# A two-helix minibinder against carbon monoxide dehydrogenase

The surface covered by this binder was a largely hydrophobic groove, lined by a sheet and bordered by helices and loops, with polar and charged side chains along one rim. It belonged to carbon monoxide dehydrogenase from Chloroflexota, of which the sequence here may be a single domain.

Target sequence: MKIANHYTFTAPRERIWPLIYDPAALAGLIPGCEKLEQVSPDEYRGQIQLRLPAVVGTYQTYVKLVEREEPSYCLFEGEVSGGPGSVKGTASFRLEALGEGETLMNYEGQGIISGPLGQLNSRFIEGIANTLIKQGLARLNQQAQK

Starting binder, 69 residues: GDDDEDEVLEEIFEEAVEFVDELFDEIDRRRDDGNDSGGFLITIFIIIQLSLLYVLELLERRDDDDDDQ

Backbone model:
């Protein structure tokens, strides 16, 4: 699976960059995360317990900020596993100030979804991933308006 | 027919969107306690991975017909 797209924030880059990564707040933001252990600088491992109508379960999560070039670029690596499968991959985000208080983010991601089905249809999964990341980035944009 | 497959995939797509909305709503509830606003992008990354795993589970239920029993 590979995705690449862009999103325009209605906030200056200096407002967006601090919202990308804050290790002190990370565990408190992840729903259902009871324990998040730092295994190295910028590298975390934890357990997520979900009790939502669609999903009840325990998931192992791993995340690492592999590369950062403040205030313009970051690269995350991560994995979530639980139930019969796992998702792992990387995502990069590049920020460009457009002037007039706007910021363009170009993002690229790739990942592997492993389970009893083996390989999933890439176009369907890529469509979902693109929609969901834009949904999350819209929430980030709202946060940046404060 | 063909429309049945498209309808099932659309339902899965909508369930994934709804799943992500519920996770973000939970984040909003936790932040009302005056917690930090940092870590949003990395949290989004984790939430997307959870959502894709949820999609895998939904697809497995559809493909796990008991035709062979």
């Amino acid at each position: 699976m590979k995705i690449a797209n862009h999103y325009t924030f209605t906030a200056p880059r200096e407002r967006i960059w601090p919202l990308i990564y804050d290790p002190a707040a990370l565990a408190g933001l992840i729903p259902g995360c009871e324990k998040l252990e730092q295994v190295s600088p910028d590298e975390y491992r934890g357990q997520i317990q979900l009790r939502l109508p669609a999903v009840v379960g325990t998931y192992q999560t791993y995340v690492k900020l592999v590369e950062r070039e403040e205030p313009s670029y970051c690269l995350f690596e991560g994995e979530v596993s639980g139930g019969p499968g796992s998702v792992k991959g990387t995502a990069s985000f590049r920020l460009e100030a457009l002037g007039e208080g706007e910021t363009l983010m170009n993002y690229e991601g790739q990942g592997i979804i492993s389970g009893p089905l083996g390989q999933l249809n890439s176009r369907f999964i890529e469509g979902i991933a693109n929609t969901l990341i834009k949904q999350g980035l819209a929430r980030l944009n709202q946060q940046a308006q404060k | 027919g063909d429309d049945d497959e498209d309808e099932v995939l659309e339902e899965i797509f909508e369930e994934a969107v709804e799943f992500v909305d519920e996770l973000f709503d939970e984040i909003d509830r936790r932040r009302d306690d005056g917690n930090d606003s940092g870590g949003f992008l990395i949290t989004i990354f984790i939430i997307i991975q959870l959502s894709l795993l949820y999609v895998l589970e939904l697809l497995e239920r559809r493909d796990d017909d008991d035709d062979d029993q």

Every structure and outcome came from computation, with nothing measured at the bench. Each candidate was built on the best design so far, the parent, and compared with it.

## The groove and the long target helix

The first candidate carried Phe40Tyr/Gln49Leu, and the model expected improved binding. Both mutations sat in the binder's second helix. Tyr40 kept the backbone hydrogen bond to target Leu19 and the contacts with Leu140 and Gln143, while also reaching Arg139. Leu49 gave up glutamine's hydrogen bond to the backbone of target Gly78 and lay against the strand from Gly78 to Val80, still touching Val87. A nonpolar side chain plausibly suited that valine-lined patch, though neither mutation was tested alone. This became the parent.

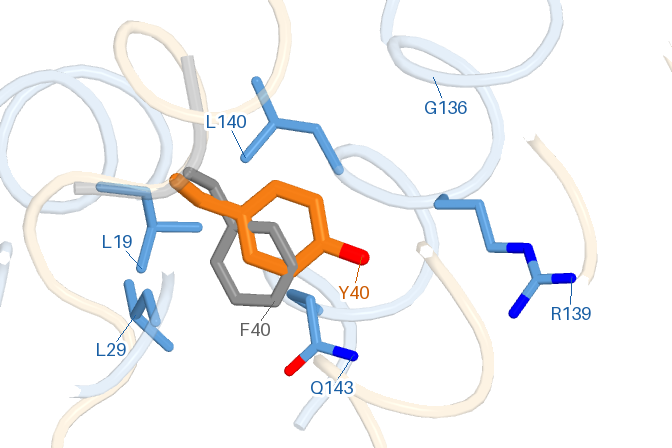
Phe40Tyr near target Leu19, Arg139, Leu140 and Gln143, with the old side chain gray, the new one orange and the target's residues blue. Dashes in these pictures mark polar contacts in a single prediction; the text counts only contacts that most of the models share.

For Phe13Tyr/Ala16Val/Ser37Lys, the predicted verdict was an improvement. In the first helix, Tyr13 stayed against Phe124 and Ile128 of the target's long helix and added a hydrogen bond to Thr131, which a hydroxyl allows and phenylalanine cannot make. Val16 and the loop residue Lys37 only grazed the target. The new bond may have helped, but the credit belonged to the set, and all three were carried forward.

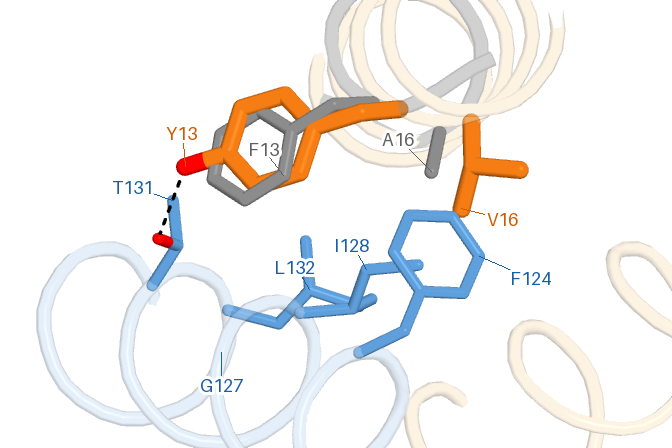
Phe13Tyr and Ala16Val beside target Phe124, Ile128, Thr131 and Leu132.

The model suggested that Glu14Arg/Ile42Leu left affinity about where it was. Binder position 14 had no lasting contact with either charge. Leu42 reproduced isoleucine's backbone bond to target Ile20 and its contacts with Tyr21, Leu26, Val63 and Phe76, so this pocket apparently accepted either isomer. The parent stayed.

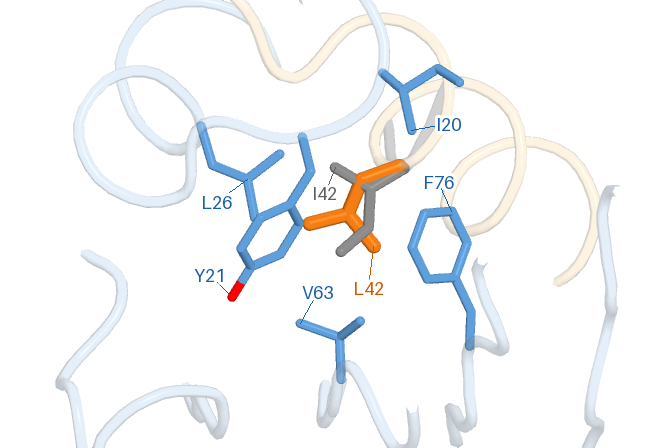
Ile42Leu among target Ile20, Tyr21, Leu26, Val63 and Phe76.

## The charged rim and its neighbours

Next came Phe24Gln/Asp28Glu, predicted to destabilize binding severely. The binder's Phe24 had covered target Gln135, Gly136 and Arg139, whereas glutamine reached only Arg139, albeit with a hydrogen bond. Glu28 kept the salt bridge to Arg139 but lost aspartate's bond to Gln143. Glycine leaves a flat spot on a helix, and removing the ring that filled it may have been costly.

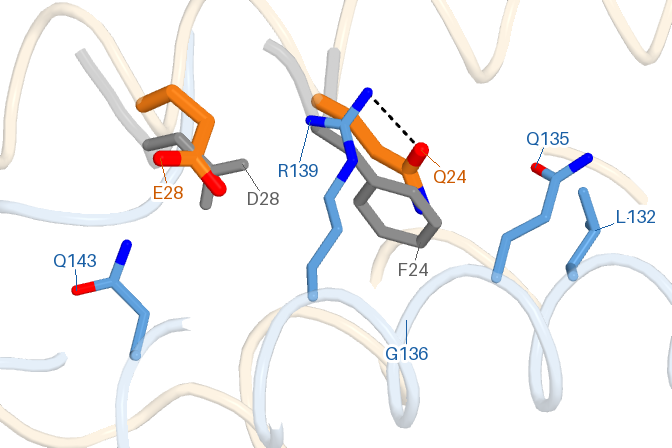
Phe24Gln/Asp28Glu facing target Gln135, Gly136, Arg139 and Gln143.

By the model's reckoning, Phe24His/Gly38Asn was a far weaker binder than the parent. His24 also held only target Arg139, so a smaller, polar ring did not seem to replace phenylalanine. In the binder's loop, Asn38 met target Asp22, where glycine had merely brushed the surface. Losing glycine's flexibility could also have contributed.

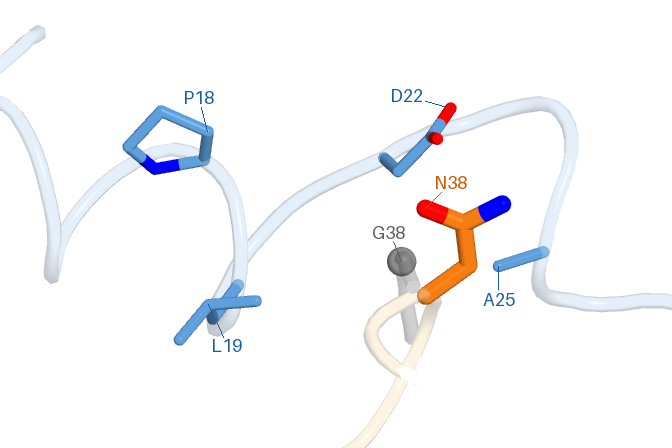
Gly38Asn near target Pro18, Leu19, Asp22 and Ala25.

What Tyr13Trp/Glu15Thr did to predicted binding was essentially nothing. Trp13 lost the hydrogen bond to target Thr131 but extended over Gly127, perhaps making up the difference with a broader ring. Binder position 15 remained marginal, skimming target Pro53 instead of Ala54. Neither mutation was kept.

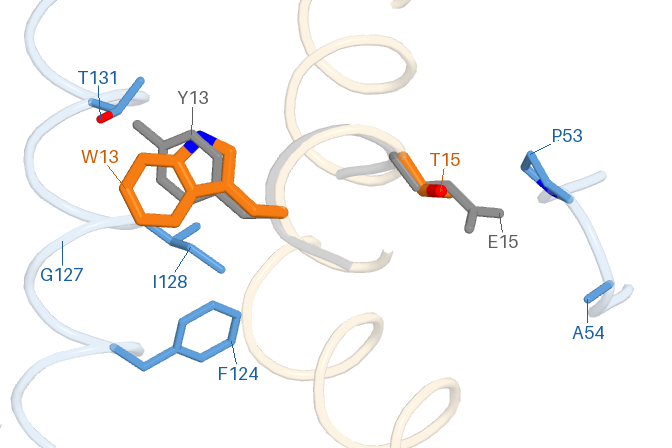
Tyr13Trp/Glu15Thr with target Pro53, Ala54, Phe124, Gly127, Ile128 and Thr131.

Given Phe24Leu/Leu41Phe, the model expected greatly diminished binding. Leu24 touched target Gln135 and Arg139, but it too left Gly136 uncovered. Phe41 reached further into the pocket of target Ile20, Phe76 and Phe93, meeting Met105 and Leu137 while losing Leu140. The backbone bonds from binder residues 41 and 42 to target Leu19 and Ile20 disappeared, suggesting that the ring's bulk had displaced this end of the helix.

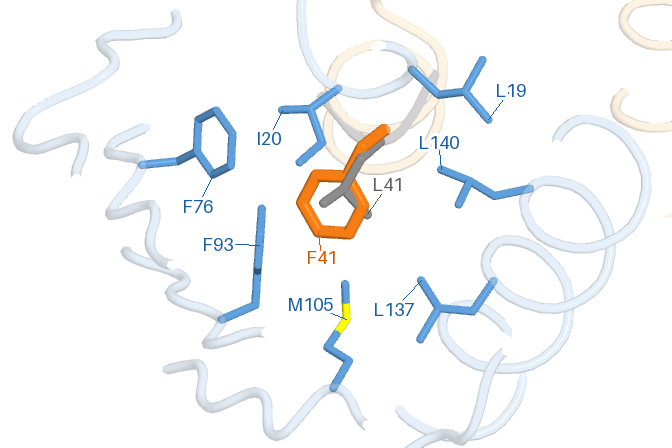
Leu41Phe among target Ile20, Phe76, Phe93, Met105, Leu137 and Leu140.

The computed verdict on Asp28Gln/Arg31Lys was that binding worsened. Neutral Gln28 still bonded to target Gln143 but could not form the salt bridge with Arg139. Lys31 stayed against target Leu29 and lost arginine's hydrogen bond to Gln143. Either loss at this polar rim could explain the decline.

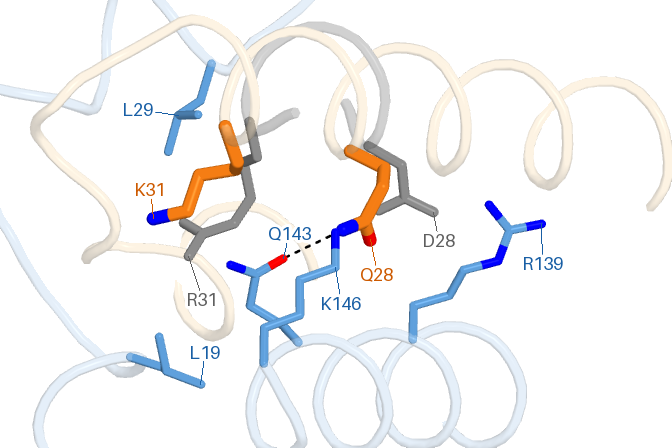
Asp28Gln/Arg31Lys near target Leu29, Arg139, Gln143 and Lys146.

## The second helix and the sheet

The model suggested that Tyr40Val/Leu41Phe/Tyr54Met left affinity far lower than before. Val40 kept its backbone bond but no longer reached target Arg139 or Gln143, and Met54 held target Val55 while losing Ala54. Phe41 again extended to Met105 and Leu137, and the same backbone bonds from binder residues 41 and 42 vanished. That repetition strengthened the suspicion that the pocket was overfilled.

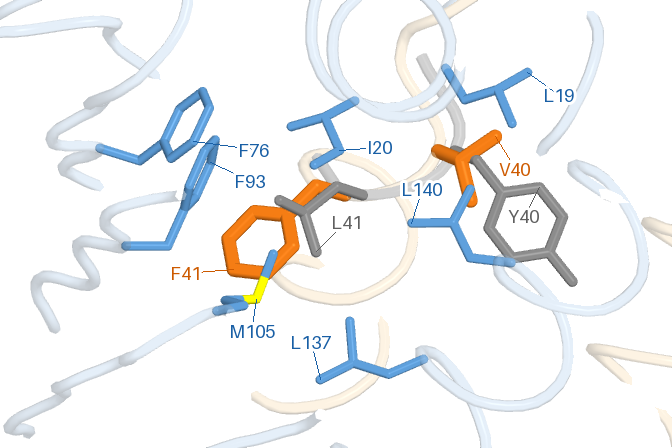
Tyr40Val and Leu41Phe with target Leu19, Ile20, Phe76, Phe93, Met105 and Leu140.

The combination Leu23Ile/Ile48Val/Leu49Asn was predicted to be destabilizing for binding. Ile23 still touched target Pro31, and Val48 retained Leu132 and Ile133 while adding Ala129. Asn49 stayed beside target Val80 and Val87 but withdrew from Gly78 and Glu79. An amide in this nonpolar patch seemed the likeliest problem, consistent with the earlier move away from glutamine.

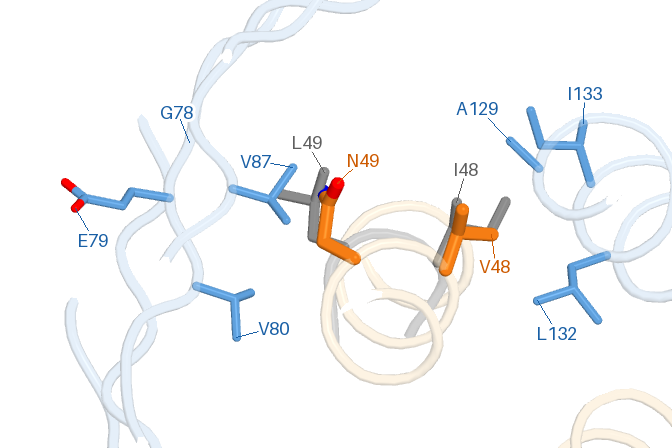
Ile48Val and Leu49Asn with target Gly78, Val80, Val87, Ala129, Leu132 and Ile133.

By the model's reckoning, Leu50His/Leu59Phe bound about as well as the parent. The binder's His50 kept target Tyr59 and Val80, exchanged target Leu50 for Ile48, and hydrogen-bonded to Thr61. That partner may have offset the cost of burying a polar ring. Phe59 made firmer contact with target Leu120, while binder Arg30 lost its backbone partners, Gly28 and Ile30. The parent was retained.

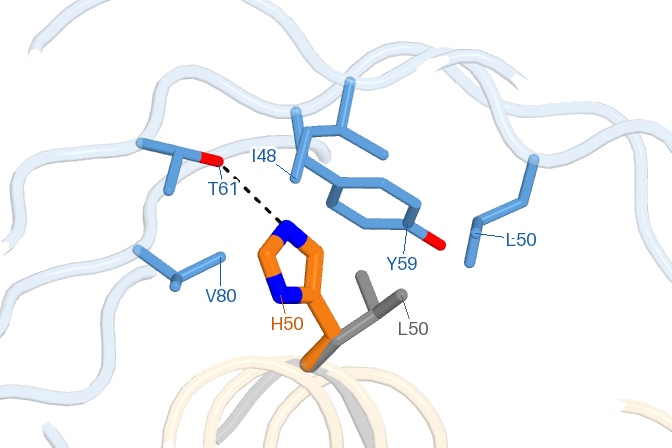
Leu50His beside target Ile48, Leu50, Tyr59, Thr61 and Val80.

The effect of Leu9Met/Tyr40Asp on predicted binding was negligible. Met9 rested on target Phe124 just as leucine had. Asp40, however, lost the backbone bond to target Leu19 and the contacts with Arg139 and Gln143, retaining only glancing ones. The contacts did not explain this tolerance, which suggested that a ring at binder position 40 was dispensable. The parent again stood.

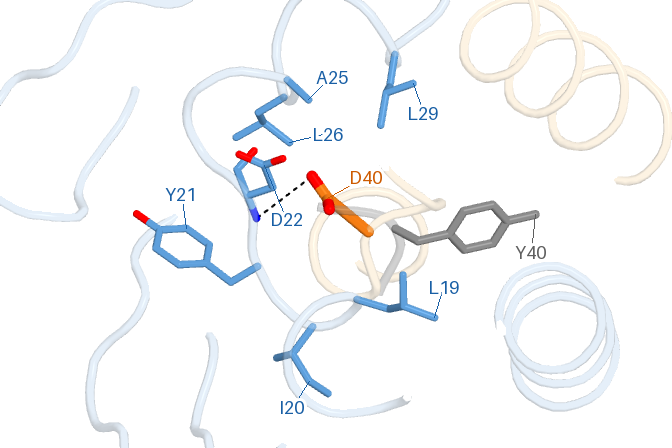
Tyr40Asp near target Leu19, Ile20, Asp22, Ala25 and Leu29.

## Contacts along both helices

Given Ile27Val/Asp36Ser/Leu50Ile/Leu56Ile, the model expected improved binding. Val27 shifted from target Pro31 to Leu29, and Ser36 eased away from Ala25, removing a negative charge from the binder's loop. Ile50 added target Ile48 to leucine's contacts, while Ile56 kept Pro84 and Ile113 but lost Leu120. Binder Glu15 and Phe19 also gained target Pro53. Small adjustments of shape may have seated the helices better, with no single mutation identifiable as the cause. All four entered the new parent.

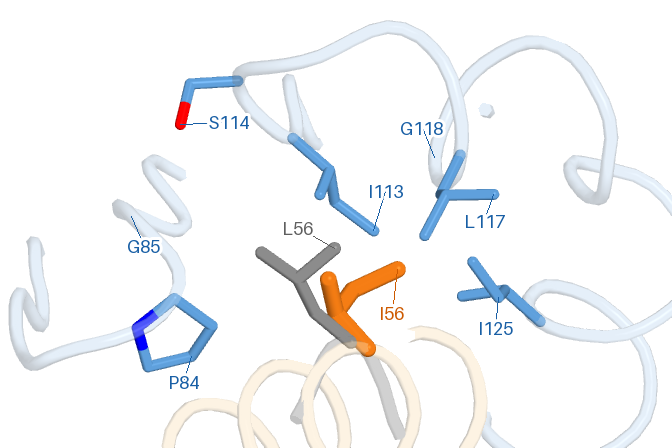
Leu56Ile near target Pro84, Gly85, Ile113 and Leu117.

For Leu9Tyr/Val16Ser, the predicted verdict was worse binding. Tyr9 still met target Phe124, and Ser16 came against Leu132, placing a hydroxyl beside a hydrophobic side chain. The first helix also lost its contacts with target Pro53 and Leu50 while gaining others, so a shift in its seating was a possible cause.

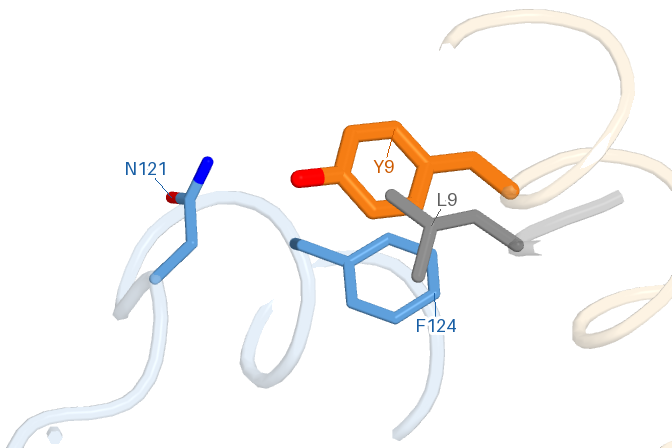
Leu9Tyr beside target Asn121 and Phe124.

The model suggested that Glu26Ser/Asp32Asn lowered affinity. Ser26 preserved the contact with target Pro31, but Asn32 lost the salt bridge to Lys146 and only brushed Gln143. Both mutations removed negative charge from the binder, and the broken ion pair was the most direct explanation.

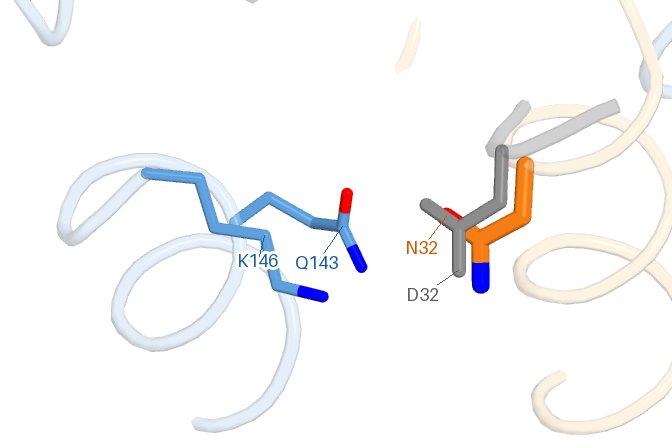
Asp32Asn near target Gln143 and Lys146.

The set Arg30Ala/Arg31Lys/Leu53Ile/Ile56Ser was computed to be strongly destabilizing for binding. Ala30 abandoned arginine's contacts with target Gly28, Leu29 and Pro31, and Lys31 lost the hydrogen bond to Gln143. Ile53 held target Tyr59, Val80 and Val87 but released Ser81 and the stretch from Pro84 to Ser86. Ser56 exchanged target Pro84 and Ile113 for Leu117. With losses on both helices, the blame could not be apportioned.

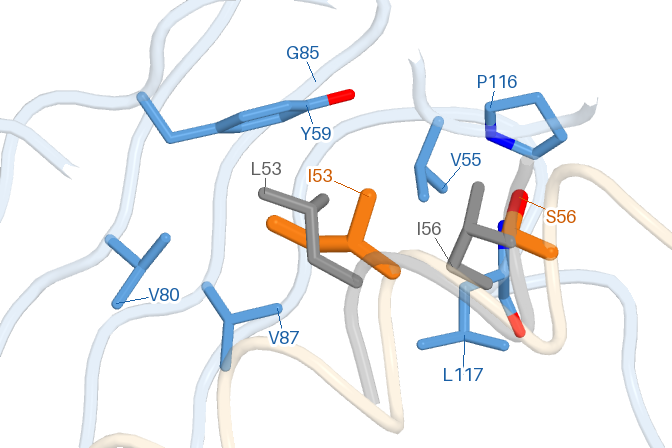
Leu53Ile and Ile56Ser with target Tyr59, Val80, Gly85, Val87 and Leu117.

By the model's reckoning, Asp32Glu/Leu41Tyr/Leu53Trp/Leu59Met was a much weaker binder than the parent. Glu32 preserved the salt bridge to target Lys146, and Met59 moved from Asn121 to Leu120 and Phe124. Tyr41 made backbone bonds to target Leu19 and Ile20 but, like phenylalanine, traded Leu140 for Met105 and Leu137. Trp53 bonded to the backbone of target Gly85 while losing Val80 and Val87. Both rings may have been too large for sites that fitted leucine.

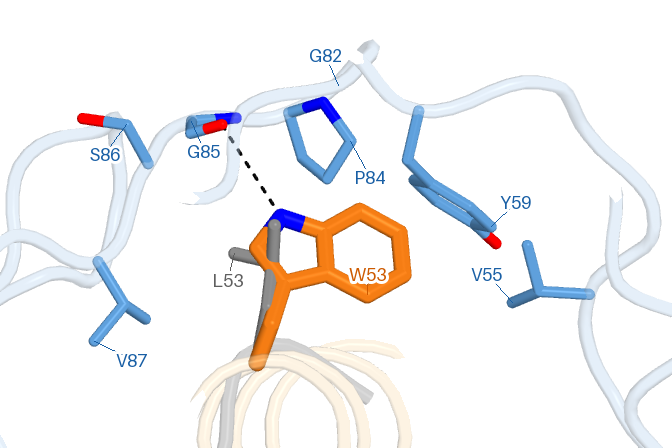
Leu53Trp among target Val55, Tyr59, Gly82, Gly85, Ser86 and Val87.

## What the target asked of a binder

The best design was the parent established by Ile27Val/Asp36Ser/Leu50Ile/Leu56Ile, which also carried Phe13Tyr, Ala16Val, Ser37Lys, Phe40Tyr and Gln49Leu. It was predicted to bind far better than the starting design, with a confidently modelled interface.

Final binder: GDDDEDEVLEEIYEEVVEFVDELFDEVDRRRDDGNSKGGYLITIFIIILISLLYVIELLERRDDDDDDQ

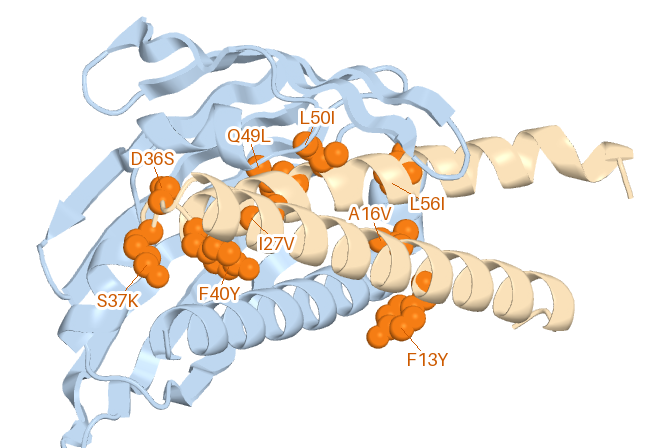
The whole final complex, with the target pale blue, the binder pale orange and the side chains that differ from the start as orange spheres.

Since mutations always came in groups, each preference remained an inference. In the groove, the predictions favored aliphatic side chains of moderate size: binder Leu41 against target Ile20, Phe76 and Phe93, Leu49 and Leu53 around target Val80, and isoleucine at binder positions 50 and 56. Binder Phe45 and Ile48 supplied further hydrophobic contact with the sheet and the long helix.

Along that helix, the predictions favored binder Phe24 over target Gly136, and tyrosine or tryptophan at position 13 beside Ile128 and Thr131. At the rim, they favored acids at binder positions 28 and 32 for target Arg139 and Lys146, with Arg31 bonding to Gln143. Binder positions 14 and 40 appeared more forgiving.

The changes to avoid, by these predictions, were replacing the binder's Phe24, putting an aromatic ring at 41, reshaping Leu53, placing an amide at 49 and neutralizing the acids that faced the target's basic rim.